Side-chain changes in a minibinder against an ImmA/IrrE family metallo-endopeptidase

A leucine on a surface loop, close to a tyrosine and a histidine, marks the site on the target, an ImmA/IrrE family metallo-endopeptidase from an Aerophobetes bacterium. All structures and outcomes here are computed, not measured, and real binding may differ.

Target sequence: MNLKDLDAILKKVTSRFRIVYIDFNCPEFAPYRKRKIGGIVRFDERAIYFHRGLSEKEEKLTWLHEILSIYYYEEGILRHDDEIEKEARKLYDQLEVRSILKKYIDNLT

Starting binder, 72 residues: SEEERHEAWRKKLVQKLYEVIDYLKLNPDASEEEVREMGDEVEDDLVEEFDASEDELEEIRSLIEEFILKAR

That leucine, L78, initially meets binder V14, L17 and Y18 from helix 1, and L63 and F67 from helix 3. Each trial changes the binder and is compared with the incumbent, the best design so far.

Trial 1. D22S is expected to improve binding. In helix 1, D22 only grazes target V41, whereas serine hydrogen-bonds to its backbone and packs on target F43. Binder E19 also gains packing on target F43 and Y73. A small, uncharged side chain probably lets the helix settle against this strand. The variant becomes the incumbent.

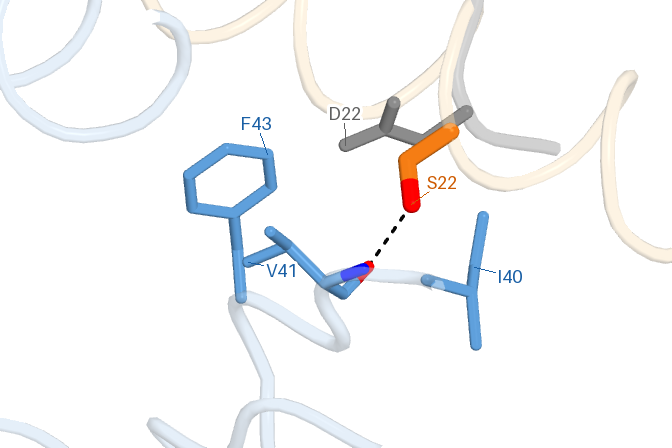
D22S near target I40, V41 and F43, with the old side chain gray, the new one orange and target residues blue. Each close-up shows one of several predicted models, with close polar atoms joined by dashes; some don't hold up in repeat predictions, and the text doesn't count them.

Trial 2. S22P+K25Q+L26Q+F67Q appears to disfavor binding strongly, and no reliable complex is predicted. The changes remove side chains that held target V41 (S22), D81 (K25), Y32, I40 and R42 (L26), and L78 to H80 (F67). Proline may also distort helix 1, but no single cause is isolated.

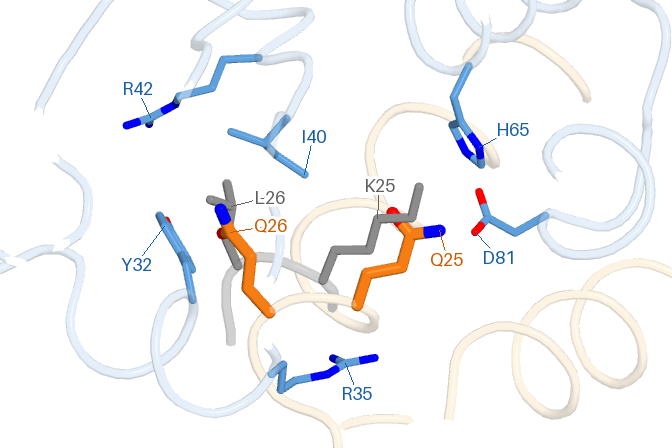
K25Q and L26Q laid onto the incumbent's pose, near target Y32, I40, R42 and D81.

Trial 3. What L17Q+E19K+L26K does to predicted binding is essentially nothing. Q17 still packs on target L78, while K19 trades F43 and Y73 for a salt bridge with target D44. K26 keeps Y32 and reaches P31 and the E28 backbone, but sits near the like-charged R42. Binder S22 and E66 lose their hydrogen bonds. Gains and losses may cancel, and the incumbent stays.

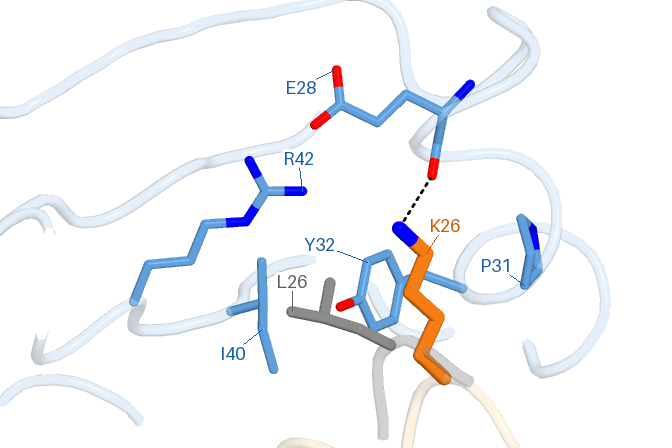
L26K near target E28, P31, Y32, I40 and R42.

Trial 4. K11S is expected to weaken binding. K11, in helix 1, hydrogen-bonds to the backbone of target E74. Serine, apparently too short for this, merely brushes G76. Binder Q15 also loses its bond to the target Y73 backbone.

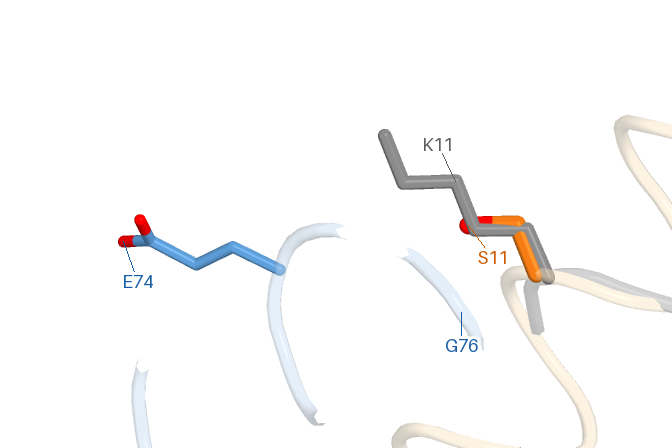
K11S near target E74 and G76.

Trial 5. Taken on its own, P28Q appears binding-neutral in the prediction. The loop proline packs on target P31 and R35, while glutamine gives up P31 and adds a hydrogen bond to R35. The exchange seems even, and P28 is retained.

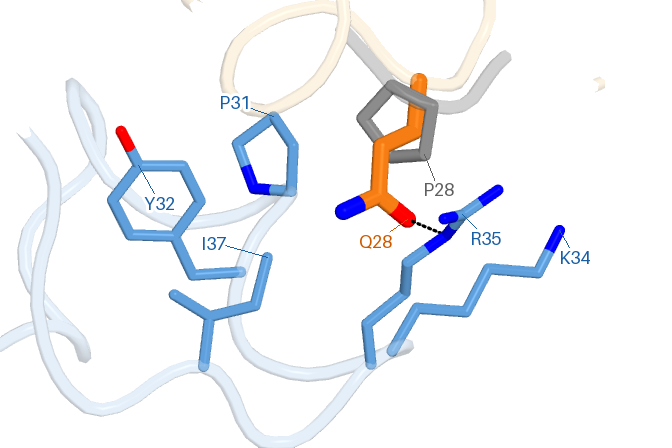
P28Q near target P31, Y32 and R35.

Trial 6. What Q15F+Y18H+E19S does to predicted binding is reduce it. F15 loses glutamine's bond to the target Y73 backbone, and S19 makes no lasting contact. H18 keeps target F43 and Y73 but loses Y72, L78 and the bonds to the I77 and R79 backbone. The pose shifts, plausibly because helix 1 loses these polar anchors together.

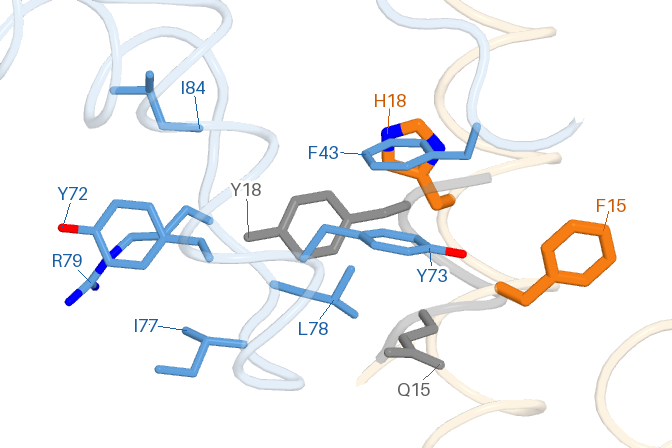
Y18H and Q15F near target F43, Y72, Y73, I77, L78 and R79.

Trial 7. Y18R+E19G+K25N+L26I is expected to weaken binding greatly, leaving the binder's placement uncertain. Arginine brings charge to where Y18 lay among target F43, Y72, Y73 and L78. Glycine removes E19's grip on Y73, asparagine cannot form K25's salt bridge, and isoleucine reshapes the side chain facing Y32. Any of these could contribute.

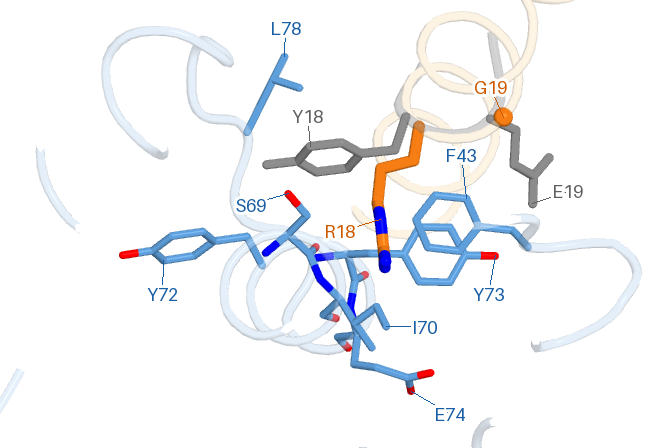
Y18R and E19G laid onto the incumbent's pose, near target F43, Y72, Y73 and L78.

Trial 8. In isolation, E66T is predicted to disfavor binding. E66, in helix 3, packs on and hydrogen-bonds to target H80. Threonine makes no persistent contact, which suggests that a polar group here needs glutamate's reach.

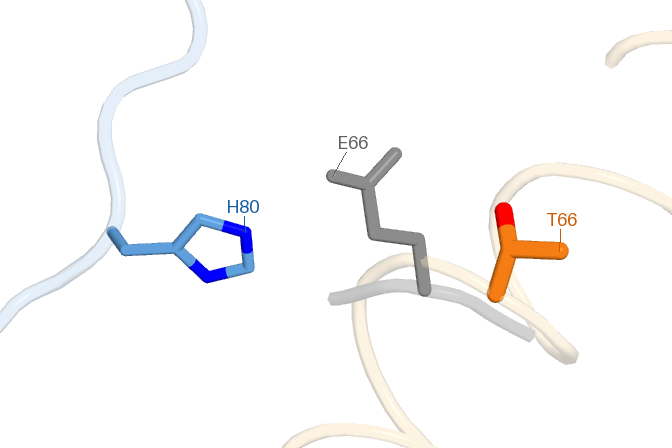
E66T near target H80.

Trial 9. What V14T+Q15R+S22P+L26T does to predicted binding is reduce it sharply. T14 keeps valine's packing and adds a bond to the target G76 backbone, while R15 bonds to the backbone of E74 instead of Y73. P22 loses target V41 and F43, T26 loses I40 and R42, and binder E19 no longer packs on F43 or Y73. Loosening along the target strand may outweigh the new bonds.

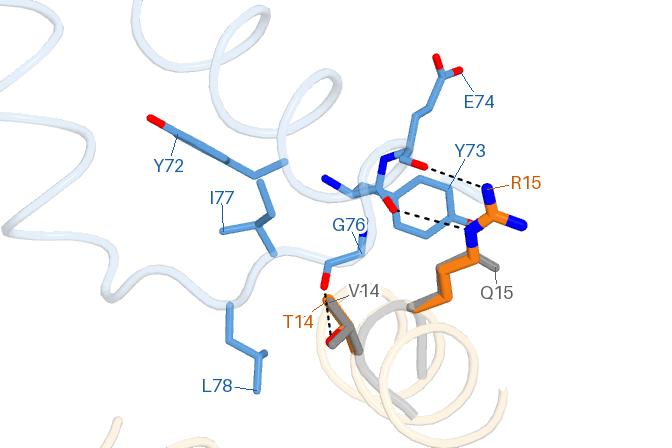
V14T and Q15R near target Y73, E74, G76, I77 and L78.

Trial 10. V14Y+L63A+F67Y is expected to weaken binding severely, and no dependable pose emerges. All three positions packed on target L78. Tyrosine may be too bulky for the place V14 occupies against G76 to L78, and alanine may leave a gap. F67Y, which adds a hydroxyl, cannot be judged separately.

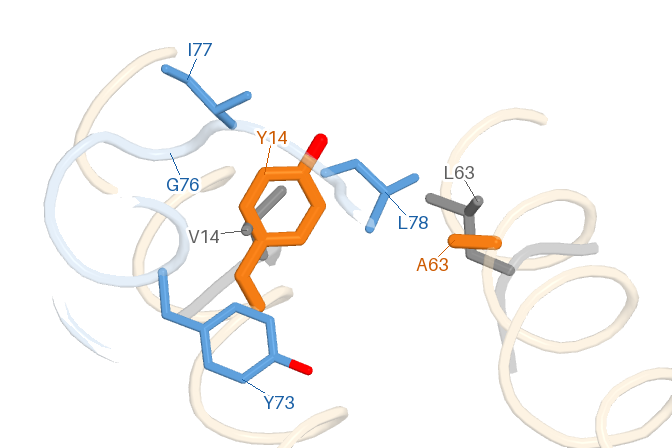
V14Y and L63A near target G76, I77 and L78.

Trial 11. Taken together, L26M+F67Y+A71P appears to favor binding in the prediction. M26 keeps leucine's packing on target Y32, I40 and R42, and its backbone hydrogen-bonds to Y32. Y67 retains L78 and H80 but not R79. Position 71 makes no steady contact before or after, yet neighboring binder R72 now packs on H80 and forms salt bridges with target D82 and E83. Proline may steady this tail, although the credit cannot be divided. The variant becomes the incumbent.

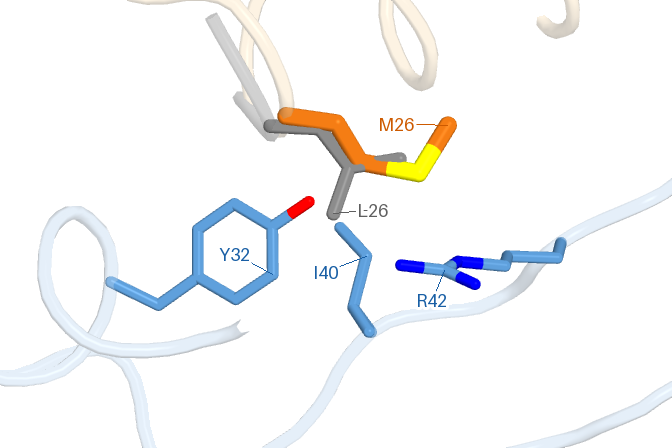
L26M near target Y32, I40 and R42.

Trial 12. What K25H+Y67S+R72S does to predicted binding is reduce it drastically, with no trustworthy complex. K25 and R72 paired with the acidic target residues D81 to E83, and Y67 covered L78 and H80. Losing both positive charges and the ring probably leaves this region poorly held.

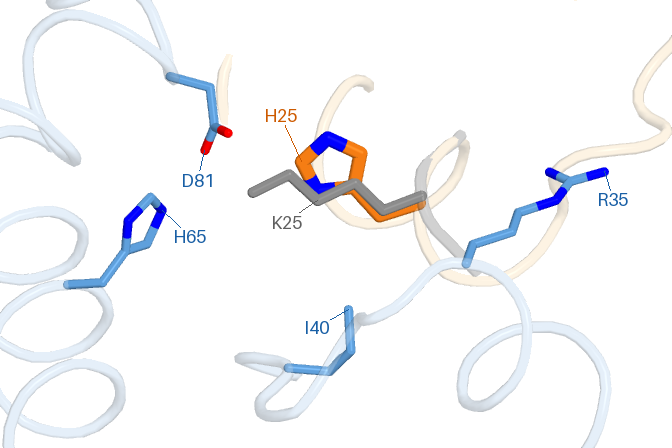
K25H near target R35, I40 and D81.

Trial 13. Q15L+Y18L+E66I+Y67F is expected to weaken binding greatly. Both leucines pack on target F43 and Y73, but neither can reproduce the bonds that Q15 and Y18 made to the target backbone. I66 scarcely reaches H80, F67 regains R79, and the pose shifts. Nonpolar packing seems a poor substitute for these hydrogen bonds.

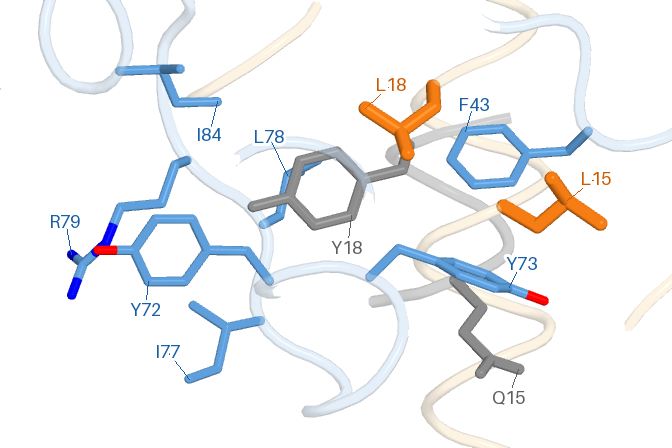
Y18L and Q15L near target F43, Y73, I77, L78 and R79.

Trial 14. As a set, K11W+V14F+E19F+R72L is predicted to disfavor binding heavily, and the pose is unresolved. Aromatic rings replace the helix 1 side chains that met target E74, G76 to L78, and Y73, possibly crowding the interface. Leucine also removes R72's charge opposite target D82 and E83.

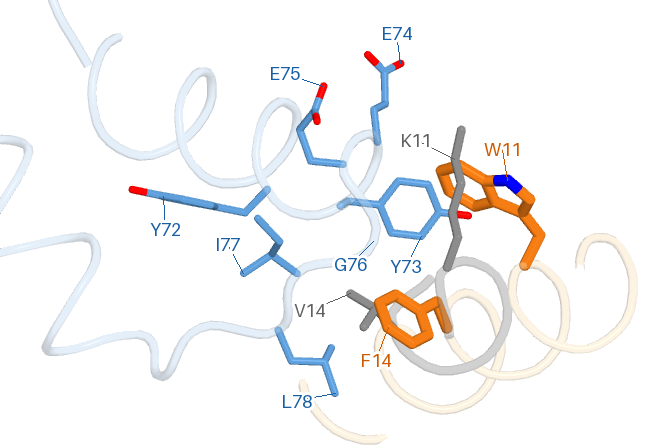
V14F and K11W near target Y73, E74, G76, I77 and L78.

Trial 15. What D55E does to predicted binding is essentially nothing. Neither acid at this helix 3 position makes steady target contact, and the charge is conserved. The incumbent stands.

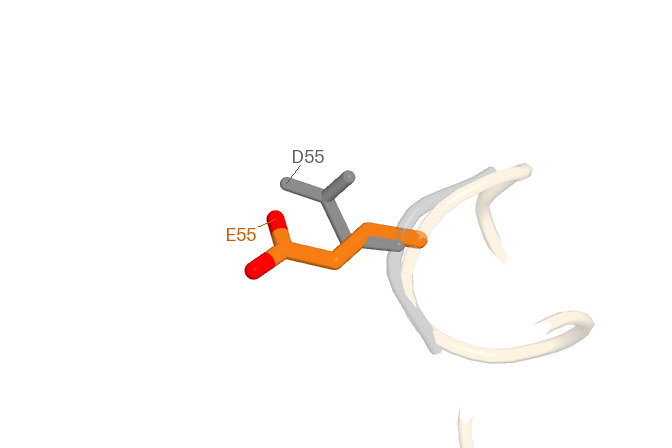
D55E, with no target residue close enough to draw.

Trial 16. H6R+D55E+Y67F+L69I is expected to weaken binding. Only position 67 contacts the target, with phenylalanine adding R79 to the packing on L78 and H80. Binder R72, however, loses H80 and its salt bridges with target D82 and E83. That loss may explain the result, but which change causes it is unclear.

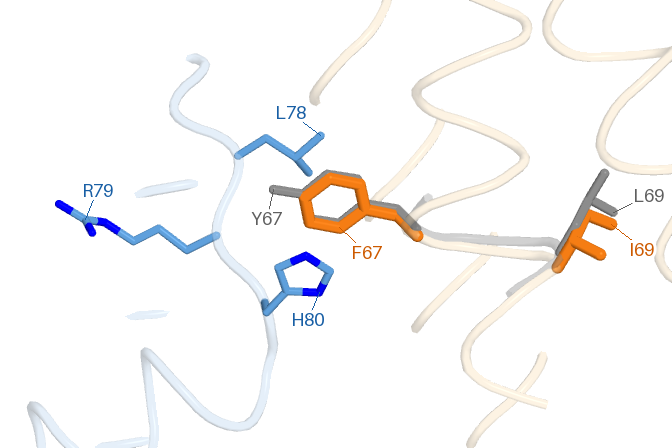
Y67F and L69I near target L78, R79 and H80.

Trial 17. In combination, W9F+R10Y+S53T+D55E appears to favor binding in the prediction. None of the original residues holds the target, and among the replacements only Y10, in helix 1, lightly touches G76 and L78. Binder K25 loses its packing on target I40. The contacts do not explain the gain, and D55E alone was neutral. The variant becomes the incumbent.

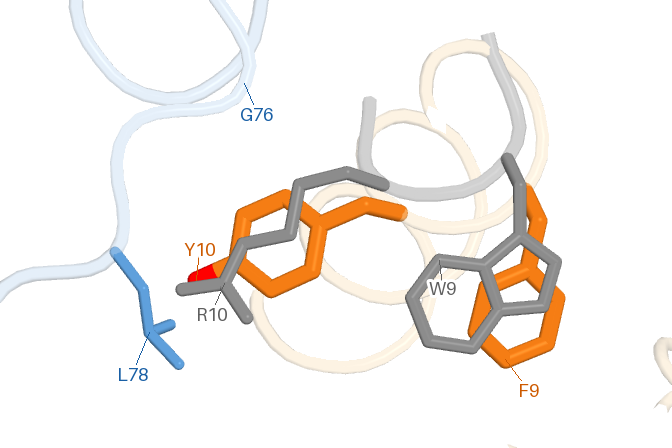
R10Y and W9F near target G76 and L78.

The trial 17 design is the best overall. It carries W9F+R10Y+D22S+L26M+S53T+D55E+F67Y+A71P, has a confidently modelled interface, and is predicted to bind far better than the start.

Final sequence: SEEERHEAFYKKLVQKLYEVISYLKMNPDASEEEVREMGDEVEDDLVEEFDATEEELEEIRSLIEEYILKPR

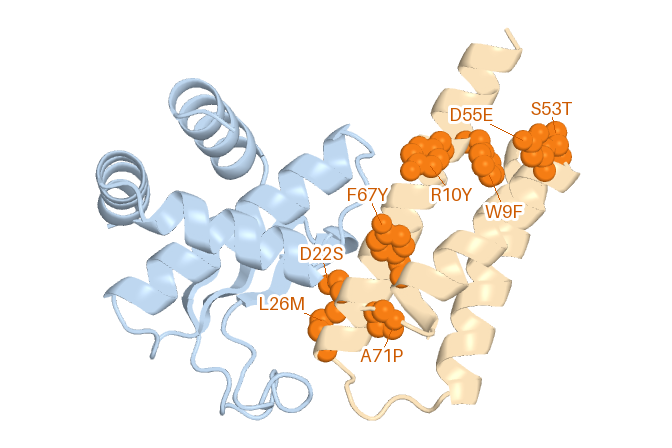
The final complex, with the target pale blue, the binder pale orange and side chains that differ from the start as orange spheres.

The predictions favor a binder that surrounds target L78 with V14, L17, Y18, L63 and an aromatic ring at 67, while hydrogen-bonding to the nearby target backbone. Y18 does both, reaching the backbone of I77 and R79, while K11 and Q15 bond to that of E74 and Y73. Binder E19 holds target F43 and Y73, a small, uncharged S22 suits the V41 strand, and M26 covers Y32 and I40. Around target H80 to E83, the predictions favor glutamate at 66 and positive charges at 25 and 72.

Single changes argue against aspartate at 22, serine at 11 and threonine at 66. Combined changes suggest, less firmly, avoiding proline at 22, bulky rings at 14, replacement of Y18, and removal of the charges that face the target's acidic patch.